How does a small helical protein hold a surface that is oily in one place and charged in the next? That is the problem this site poses. The target, a response regulator from Halomicroarcula, offers a shallow groove of small aliphatic side chains, with lysine, arginines and a glutamate around it. A binder has to fill the groove and also satisfy the polar groups. All structures and binding effects described here are computed predictions; none was measured.

Target sequence: MGCVEVGTGSSDAGESHRVLVVDDNQALAAVVAESLEQIDSELRTSCTTEPADALRRLREGCVDCLVTDYEMPDLDGLALVDRDGTDTPFVVFTQRRDDGIARAVADRGGAYLRKGASREQYRRLATLVRDQLGR

Starting binder sequence: DESRKKLIKIIEIMIALMILIIEFFLEDDDDKDDKDEDYEFIKDQMRLIIRAHNIKDKEILKDILSFFREIYKELKEIKKKQ

Backbone model:
């Protein structure tokens, strides 16, 4: 089902922000997406395991912020951002503890956060998403 | 064939649950409390993992969930004593 101009639209839904979560593990992508919504009710999340699907959604203009893992087969999270081309704000949320990755993310205007499963880590993630949306 | 596909999905669930637990206990102890709030949050994440694979055999899924909840509790106790 394609993404129809939802960010423009209907005032019925109120002022929610659409966040796309990309992770090659389907269950973990769903966990990140749902956990974000649980922490911050103004975020409306969806997820995908497919970089091609992510690029399609980004180019259709239905994503207000991208949350992506870094380590994914075939196309890592920064390569995804580079191919996106839409200036969509983004957060890289990854197990990888690497100052080089954090710098590469910052150079591209994104935010970096190390993966974790605690409520506090998801509060941090939501804060970074909101910061990115304010840009 | 169906039995093999079901077994593969069960293995994927168990791997995802183990990843979840590992991610939680390998987090830096910045100010992560050992509060009941984290346990309830992790339990919800475990349920999401179970549902993501859409397996209909609820008894097997209950057993898997119970097993990983016990693993979480044991690891929490071990870490608390350190």
């Amino acid at each position: 089902m394609g993404c129809v101009e939802v960010g423009t639209g209907s005032s019925d839904a109120g002022e929610s922000h659409r966040v796309l979560v990309v992770d090659d593990n389907q269950a973990l992508a769903a966990v990140v997406a749902e956990s974000l919504e649980q922490i911050d009710s103004e975020l409306r999340t969806s997820c995908t395991t497919e970089p091609a699907d992510a690029l399609r959604r980004l180019r259709e203009g239905c994503v207000d912020c991208l949350v992506t893992d870094y380590e994914m087969p075939d196309l890592d999270g920064l390569a995804l951002v580079d191919r996106d081309g839409t200036d969509t704000p983004f957060v890289v949320f990854t197990q990888r503890r690497d100052d080089g990755i954090a710098r590469a993310v910052a150079d591209r205007g994104g935010a970096y956060l190390r993966k974790g499963a605690s409520r506090e880590q998801y509060r941090r993630l939501a804060t970074l998403v909101r910061d990115q949306l304010g840009r | 064939d169906e039995s093999r596909k079901k077994l593969i999905k069960i293995i994927e669930i168990m791997i995802a649950l183990m990843i979840l637990i590992i991610e939680f206990f390998l987090e830096d102890d910045d100010d992560k409390d050992d509060k009941d709030e984290d346990y309830e949050f992790i339990k919800d994440q475990m349920r999401l993992i179970i549902r993501a694979h859409n397996i209909k055999d609820k008894e097997i899924l209950k057993d898997i969930l119970s097993f990983f909840r016990e693993i979480y509790k044991e690891l929490k106790e071990i870490k608390k004593k350190q």

In the starting binder, helix 1 brings Ile19, Glu23 and Phe24 to the target, a loop brings Glu27, and helix 2 brings Phe41, Gln45, Leu48, Ile49 and Ala52. Each mutant below is compared with the parent sequence, meaning the best design so far.

## F24Q + Q45Y

Briefly: F24Q + Q45Y and binding? The pair is predicted to impair it, by a large margin. In the parent sequence, the binder's Phe24 (helix 1) rests against target Ala117 and Ser118, while Gln45 (helix 2) touches Val31 and hydrogen-bonds to Ser35 and the backbone of Ala117. The mutant has no reliable predicted placement, so its new contacts can't be read. Perhaps glutamine is too polar where Phe24 sat, but the substitutions aren't separated. The parent stays.

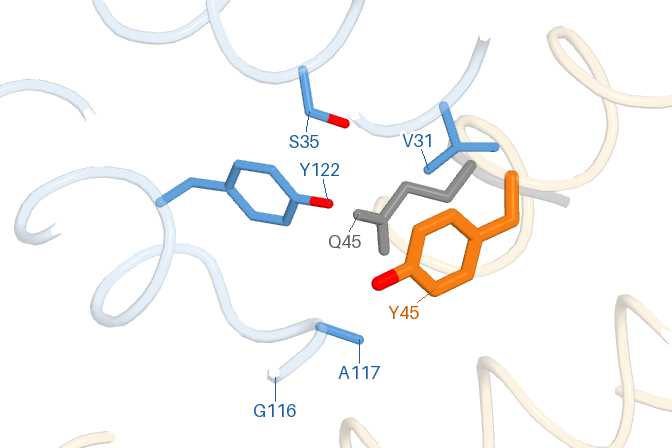
Q45Y laid onto the earlier design's pose, near target Val31, Ser35, Gly116, Ala117 and Tyr122; old side chain gray, new one orange, target residues blue. Each close-up shows one of several predicted models, with close polar atoms joined by dashes; the text follows the consensus of the predictions, so the two can differ.

## D30N + Q45Y

Does D30N + Q45Y improve binding, or is it a liability? It's predicted to be a serious liability. Binder Asp30, in the loop, only grazes target Arg124, whereas Gln45 has its contact with Val31 and its hydrogen bonds to Ser35 and the Ala117 backbone. The larger, aromatic tyrosine probably can't replace the glutamine's amide, though losing the charge at Asp30 could also contribute. The parent is unchanged.

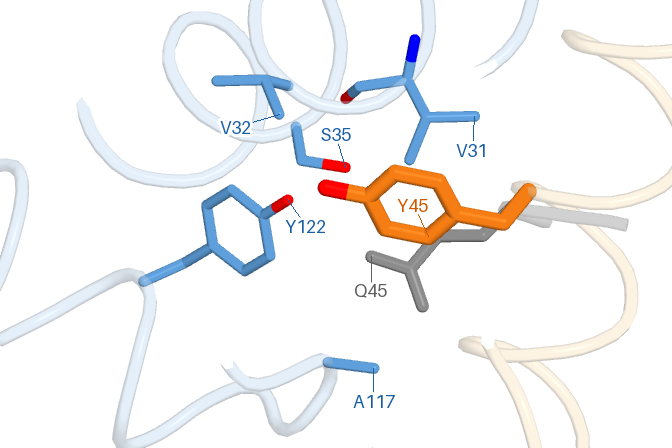
Q45Y laid onto the earlier design's pose, near target Val31, Val32, Ser35, Ala117 and Tyr122.

## L20G + F41K

Can you tell me whether L20G + F41K improves or worsens binding to the target? It's predicted to worsen it greatly. Binder Phe41, on helix 2, spreads over target Gln38, Ile39, Ala117, Ser118, Arg119 and Tyr122; Leu20, on helix 1, lightly meets Ala117. Lysine gives up the aromatic ring and places a positive charge near Arg119, a plausible reason for the drop. Glycine's missing side chain may matter too. Neither substitution is kept.

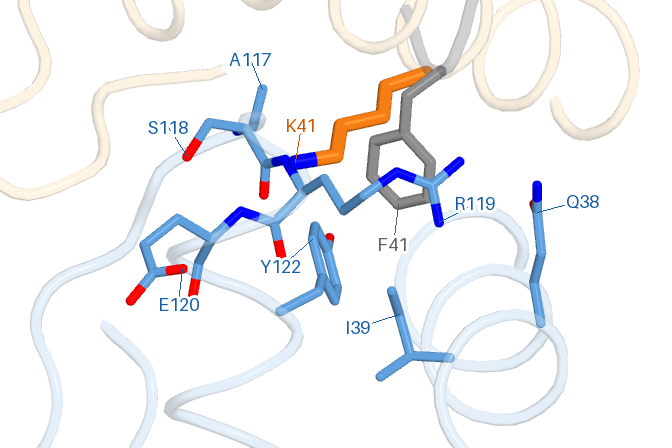
F41K laid onto the earlier design's pose, near target Gln38, Ile39, Ala117, Ser118, Arg119, Glu120 and Tyr122.

## L26I + F41M

Methionine is at least oily, so should L26I + F41M be avoided? Yes: predicted binding drops sharply. Leu26, near the end of helix 1, has only a faint contact with target Arg114, while Phe41 covers the broad patch from Gln38 to Tyr122. Methionine is hydrophobic but not aromatic, which suggests that oiliness alone doesn't replace the ring. The leucine change can't be excluded as a contributor, and the parent carries on.

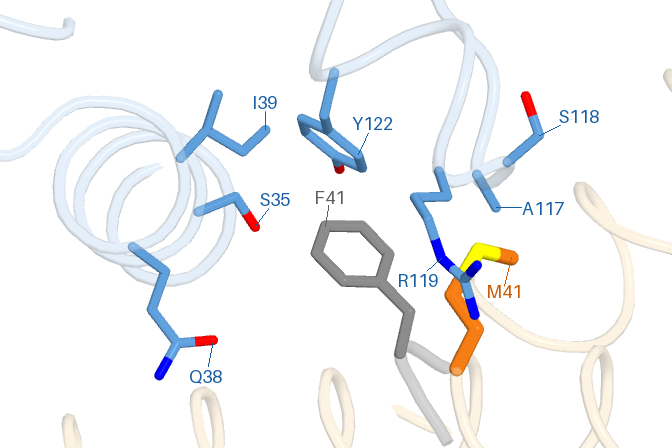
F41M near target Ser35, Gln38, Ile39, Ala117, Ser118, Arg119 and Tyr122.

## E23Y + F41V

Does E23Y + F41V strengthen how the binder holds onto the target? No, binding is predicted to get much weaker. Binder Glu23, on helix 1, lies against target Lys115, an attractive pairing of opposite charges that tyrosine would lose. Valine is also far smaller than Phe41 and would leave much of its patch uncovered. Either loss could explain the result, and this mutant can't say which. The parent remains as it was.

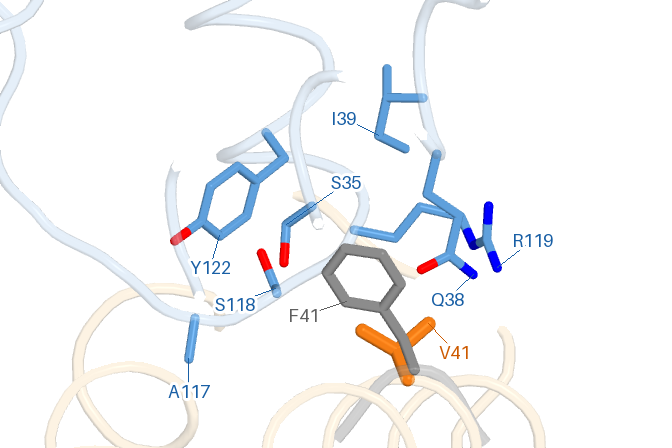
F41V laid onto the earlier design's pose, near target Ser35, Gln38, Ile39, Ala117, Ser118, Arg119 and Tyr122.

## F41A + D44T

Briefly: F41A + D44T and binding? It's predicted to be strongly impaired. Asp44, on helix 2, makes only slight contact with target Gln38, but Phe41 touches six target residues, including Ile39 and Tyr122. Alanine keeps almost none of that side chain, so lost coverage is the likelier explanation, though not a proven one. Both substitutions are dropped.

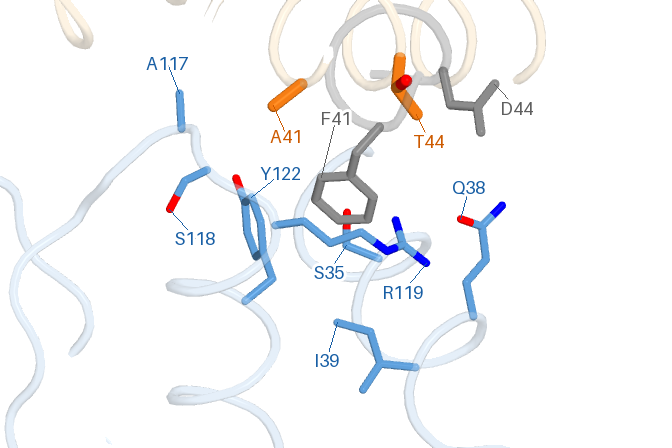
F41A and D44T near target Ser35, Gln38, Ile39, Ala117, Ser118, Arg119 and Tyr122.

## E27D + D30V

Aspartate keeps glutamate's charge, so does E27D + D30V improve binding, or is it a liability? A large liability, according to the prediction. In the binder's loop, the Glu27 side chain hydrogen-bonds to Ser118 and to the backbone of Ala117 and Ser118, and also touches Gly116. Aspartate is shorter and may not reach the same partners. D30V removes a second charge near Arg124, so the blame may be shared. The parent stands.

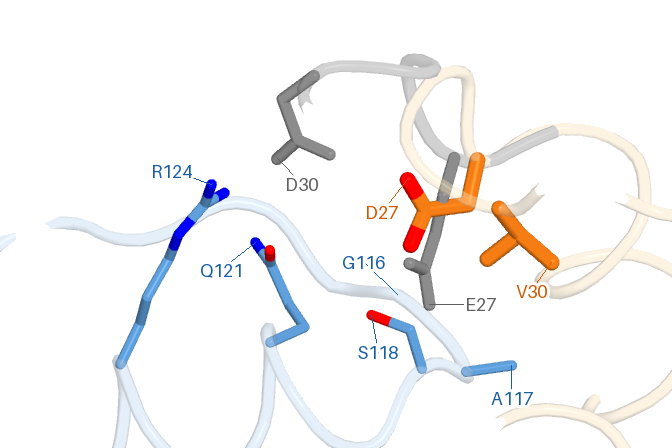
E27D and D30V near target Gly116, Ala117, Ser118, Gln121 and Arg124.

## L20I + D38E

Can you tell me whether L20I + D38E, two conservative swaps, improves or worsens binding to the target? It's predicted to worsen it by a wide margin. Leu20, on helix 1, lightly touches target Ala117; Asp38, at the start of helix 2, sits close to Ser118 and Arg119 without firm contact. Hydrophobicity and charge are both preserved, and such slight contacts don't explain so large a fall. The parent is retained.

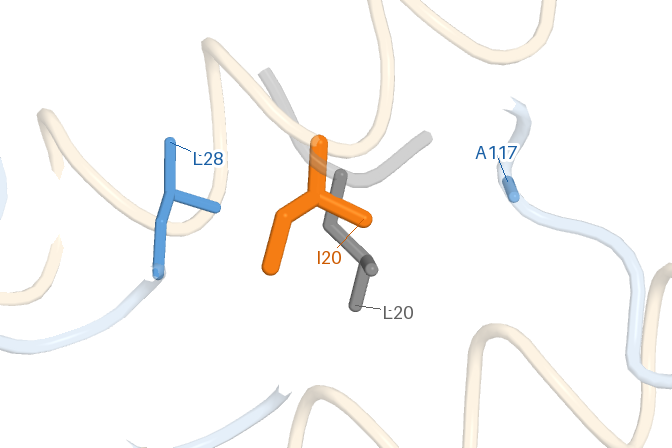
L20I near target Leu28 and Ala117.

## D44E + Q45I

Should D44E + Q45I be avoided? Yes, predicted binding falls steeply. Both residues are on helix 2: Asp44 brushes target Gln38, and Gln45 combines contact with Val31 and hydrogen bonds to Ser35 and the Ala117 backbone. Isoleucine could suit Val31 but can't make those side-chain hydrogen bonds, a likely part of the cost. D44E keeps the charge, yet its share is unknown. Neither is carried forward.

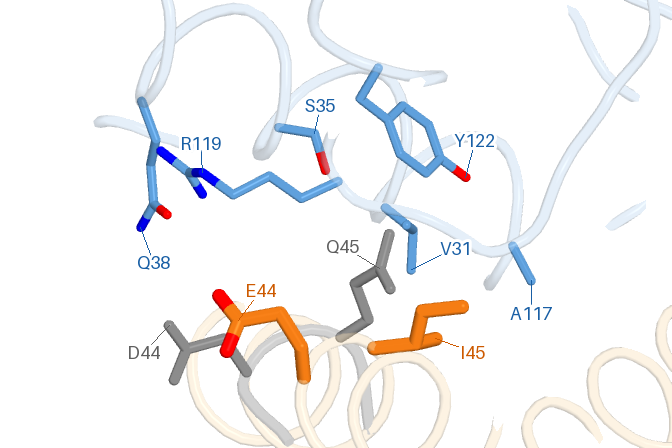
Q45I and D44E near target Val31, Ser35, Gln38, Ala117, Arg119 and Tyr122.

## E27Y + H53Y

Does E27Y + H53Y strengthen how the binder holds onto the target? No, binding is predicted to become far weaker. Glu27 is the loop residue hydrogen-bonded to Ser118 and the neighboring backbone; His53, on helix 2, only skims target Ala27. Tyrosine is bulkier than glutamate and carries no negative charge, so it probably can't stand in for Glu27. H53Y is untested alone. The parent continues.

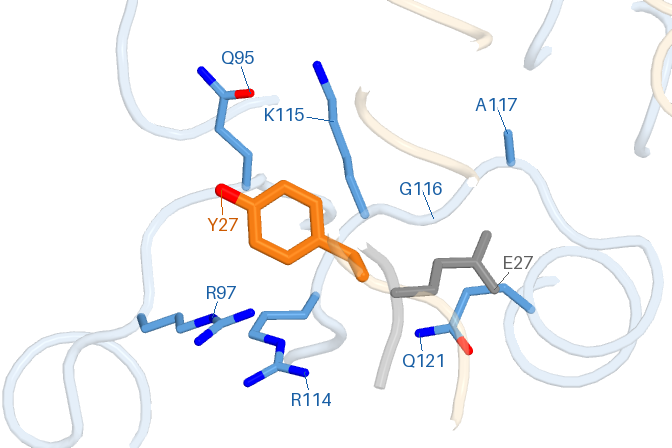
E27Y near target Gln95, Arg97, Arg114, Lys115, Gly116, Ala117 and Gln121.

## D29N + A52E

Briefly: D29N + A52E and binding? The pair is predicted to improve it. Asp29, in the loop, has no steady target contact, but Asn29 hydrogen-bonds to target Arg124. On helix 2, Ala52 touches only Ala27; Glu52 reaches Ala27 and Ala30, despite sitting near the like-charged Glu34. Binder Arg51 also gains a salt bridge with Glu34, and Glu27 gains contact with Gln121. The added contacts plausibly help, but the credit can't be divided. Both substitutions join the parent sequence.

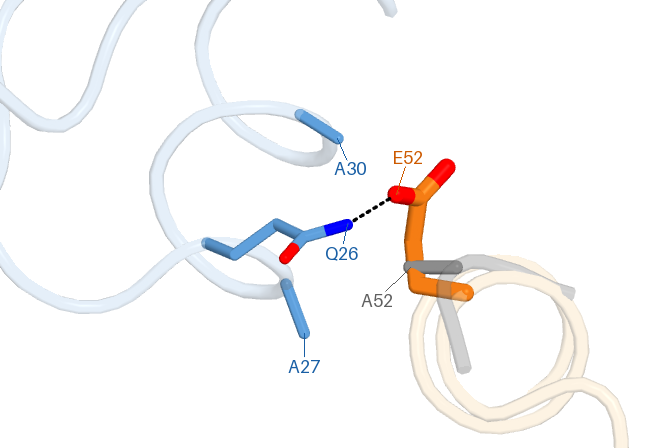
A52E near target Gln26, Ala27 and Ala30.

## E23D + F41N

With that new parent, does E23D + F41N improve binding, or is it a liability? It's predicted to be a major liability. Glu23 still meets target Lys115, and Phe41 still covers Ile39, Ala117, Ser118, Arg119 and Tyr122. Asparagine is small and polar, a poor match for a ring among those residues. Aspartate keeps the charge near Lys115 but is shorter, so it may contribute. The parent is not altered.

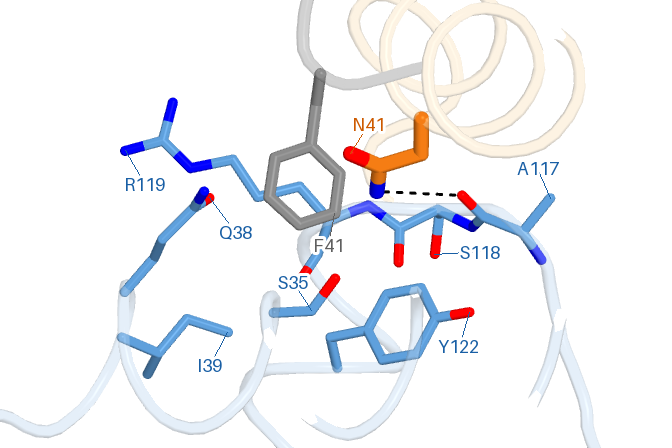
F41N near target Ser35, Gln38, Ile39, Ala117, Ser118, Arg119 and Tyr122.

## E27Q + D38S

Glutamine is nearly glutamate's size, so can you tell me whether E27Q + D38S improves or worsens binding to the target? It's predicted to worsen it heavily. Glu27 in the loop touches Gly116 and Gln121 and hydrogen-bonds to Ser118 and the Ala117 and Ser118 backbone. Glutamine can hydrogen-bond but lacks the negative charge, which may be what matters here. D38S removes another charge, near Arg119, clouding the lesson. The parent holds.

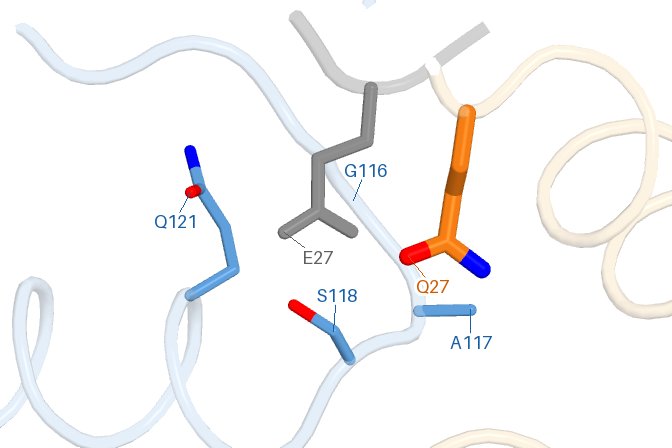
E27Q near target Gly116, Ala117, Ser118 and Gln121.

## D28E + L48I

Should D28E + L48I be avoided? No, it's predicted to boost binding. In the loop, Asp28 forms a salt bridge with target Arg114; the longer Glu28 forms one with Arg97 instead. On helix 2, Leu48 lies against Val31 and Glu34, and Ile48 adds Ala30. The slightly broader hydrophobic contact may help, but the two effects aren't separated. Both substitutions are kept in the parent.

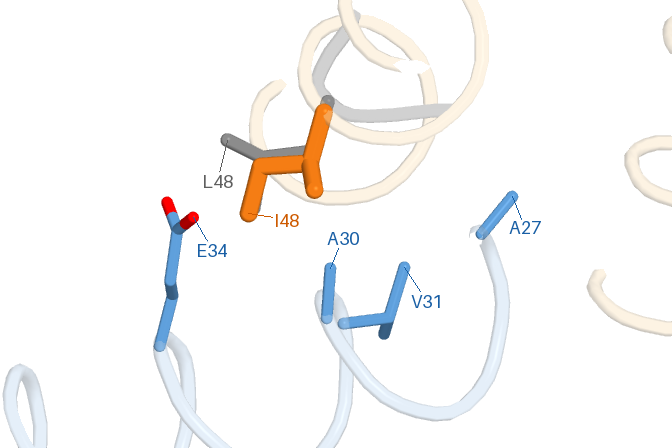
L48I near target Ala27, Ala30, Val31 and Glu34.

## E23Q + Q45K

Does E23Q + Q45K strengthen how the binder holds onto the target? No, binding is predicted to stay roughly where it was. Gln23, on helix 1, touches Lys115 and now Gly116. On helix 2, Lys45 keeps Val31 and the Ser35 hydrogen bond and gains one to Gln38, but loses the Ala117 backbone. Phe41 also loses Ser35 and Ile39, and Ile42 loses Ala117, while Ala16 gains Leu28. Gains and losses may simply offset each other. The parent stays.

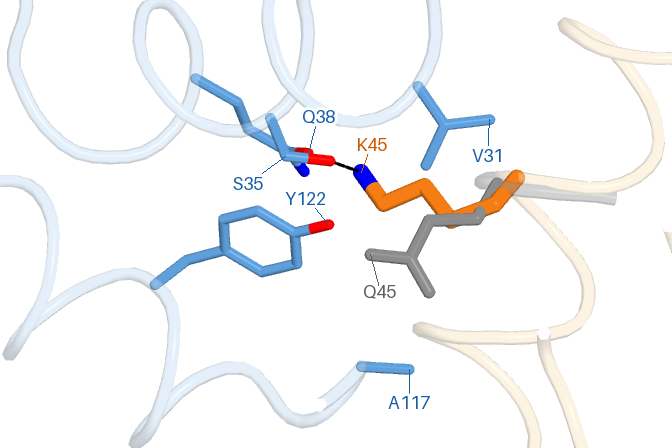
Q45K near target Val31, Ser35, Gln38, Ala117 and Tyr122.

## E23Q + E70R

Briefly: E23Q + E70R and binding? No real effect is predicted. Gln23 again touches target Lys115 and Gly116. Residue 70, on helix 3, has no steady target contact as either glutamate or arginine. Gln45 loses its hydrogen bond to Ser35, yet the overall prediction hardly moves. Glutamine is close to glutamate in size, which may be why it is tolerated. Neither substitution is adopted.

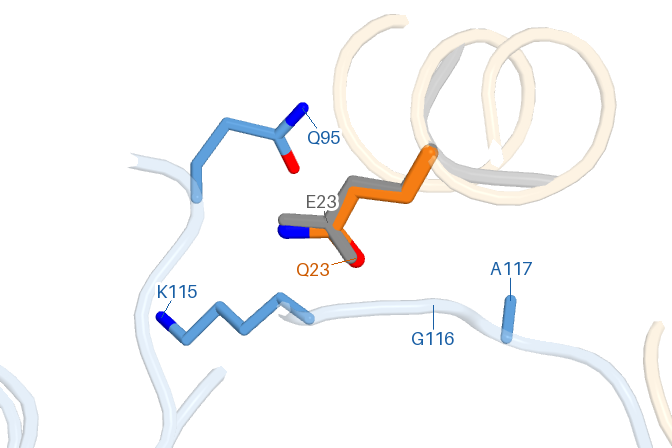
E23Q near target Gln95, Lys115, Gly116 and Ala117.

## E23N + F41V

Does E23N + F41V improve binding, or is it a liability? It's predicted to be a liability, plainly so. Phe41 in the parent touches Ser35, Ile39, Ala117, Ser118, Arg119 and Tyr122; Val41 keeps only Arg119. Asn23 has just glancing contact with Gln95, Lys115 and Gly116, and Ile42 loses Ala117. The small valine's lost coverage is a reasonable explanation, with the shorter asparagine possibly adding to it. The parent is kept.

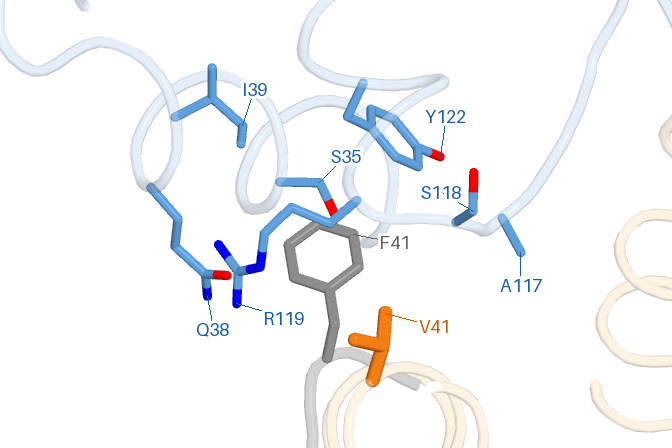
F41V near target Ser35, Gln38, Ile39, Ala117, Ser118, Arg119 and Tyr122.

## Q45F + E52I

Can you tell me whether Q45F + E52I improves or worsens binding to the target? It's predicted to worsen it severely. On helix 2, Gln45 hydrogen-bonds to Ser35 and the Ala117 backbone, and Glu52 hydrogen-bonds to Gln26 while touching Ala27 and Ala30. Both replacements are hydrophobic, so neither side chain can make those hydrogen bonds. That probably outweighs any relief from moving a negative charge away from Glu34. The parent is untouched.

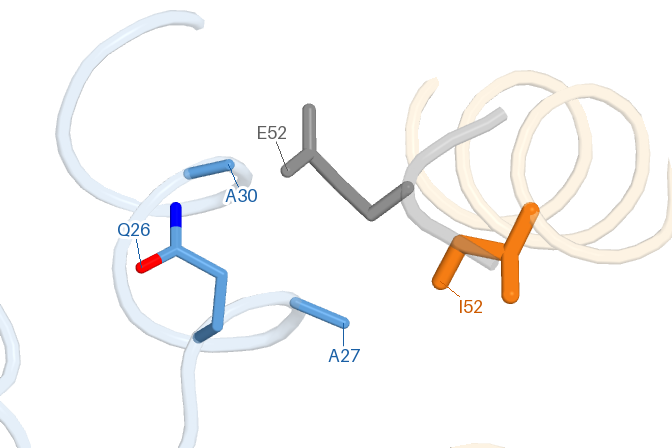
E52I laid onto the earlier design's pose, near target Gln26, Ala27 and Ala30.

## E28P + D31Q

Should E28P + D31Q be avoided? Not necessarily; it's predicted to be about neutral. In the loop, Glu28 gives up its salt bridge with Arg97, and Pro28 only lightly approaches Arg114 and Arg124. Asp31's faint contact with Glu120 disappears, while the side chain of Asp38 gains a hydrogen bond to the Arg119 backbone. That gain may offset the lost salt bridge. With no clear benefit, the parent sequence stands.

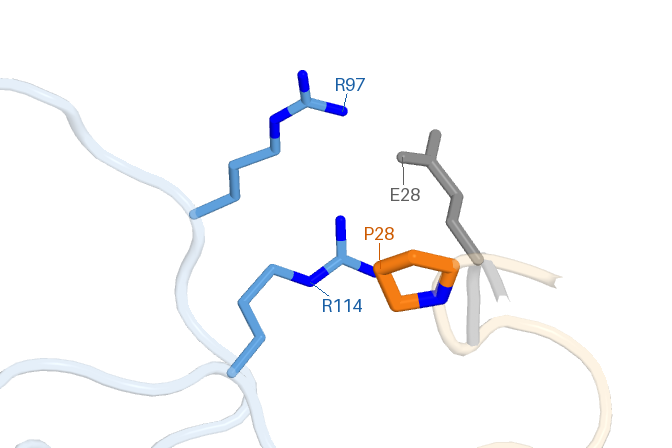
E28P near target Arg97 and Arg114.

## What this target wants from a binder

The best design overall carries D28E, D29N, L48I and A52E, and is predicted to bind far better than the starting sequence. In its final model, Asn29 hydrogen-bonds to Ser118 and touches Glu120, rather than holding Arg124 as it did when introduced.

Final binder sequence: DESRKKLIKIIEIMIALMILIIEFFLEENDDKDDKDEDYEFIKDQMRIIIREHNIKDKEILKDILSFFREIYKELKEIKKKQ

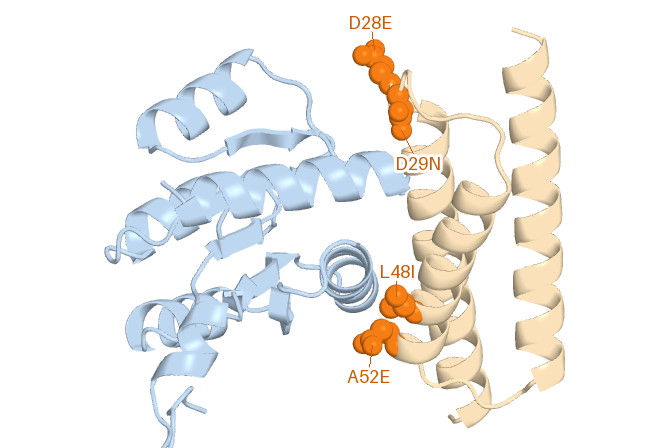
The whole final complex, with the target pale blue, the binder pale orange and the side chains that differ from the start as orange spheres.

The predictions favor a large aromatic residue at binder position 41, over Ile39, Ala117, Arg119 and Tyr122. Lysine, methionine, valine, alanine and asparagine all accompany losses there, though always beside a second substitution. Position 27 favors glutamate: shorter, uncharged and aromatic replacements all coincide with large drops, again in pairs.

Position 45 favors a polar side chain that can reach Ser35. Glutamine serves well and lysine is tolerated in one pair, while tyrosine, phenylalanine and isoleucine appear only in failing mutants. Position 23, facing Lys115, accepts glutamine as well as glutamate; tyrosine, aspartate and asparagine remain doubtful, because each was paired with a loss of Phe41.

Along the groove, Ile48 and Ile49 suit Ala27, Ala30 and Val31. Glu52 and Arg51 add polar contacts at its edge, to Gln26 and Glu34. In the loop, a salt bridge from position 28 to Arg97 looks useful but not essential. Light contact is no guarantee of freedom either: mutants changing Leu20 or Asp38 fare badly even with conservative swaps, for reasons the contacts don't reveal. The safest reading is to keep Phe41 and Glu27, keep position 45 polar, and look for gains around them.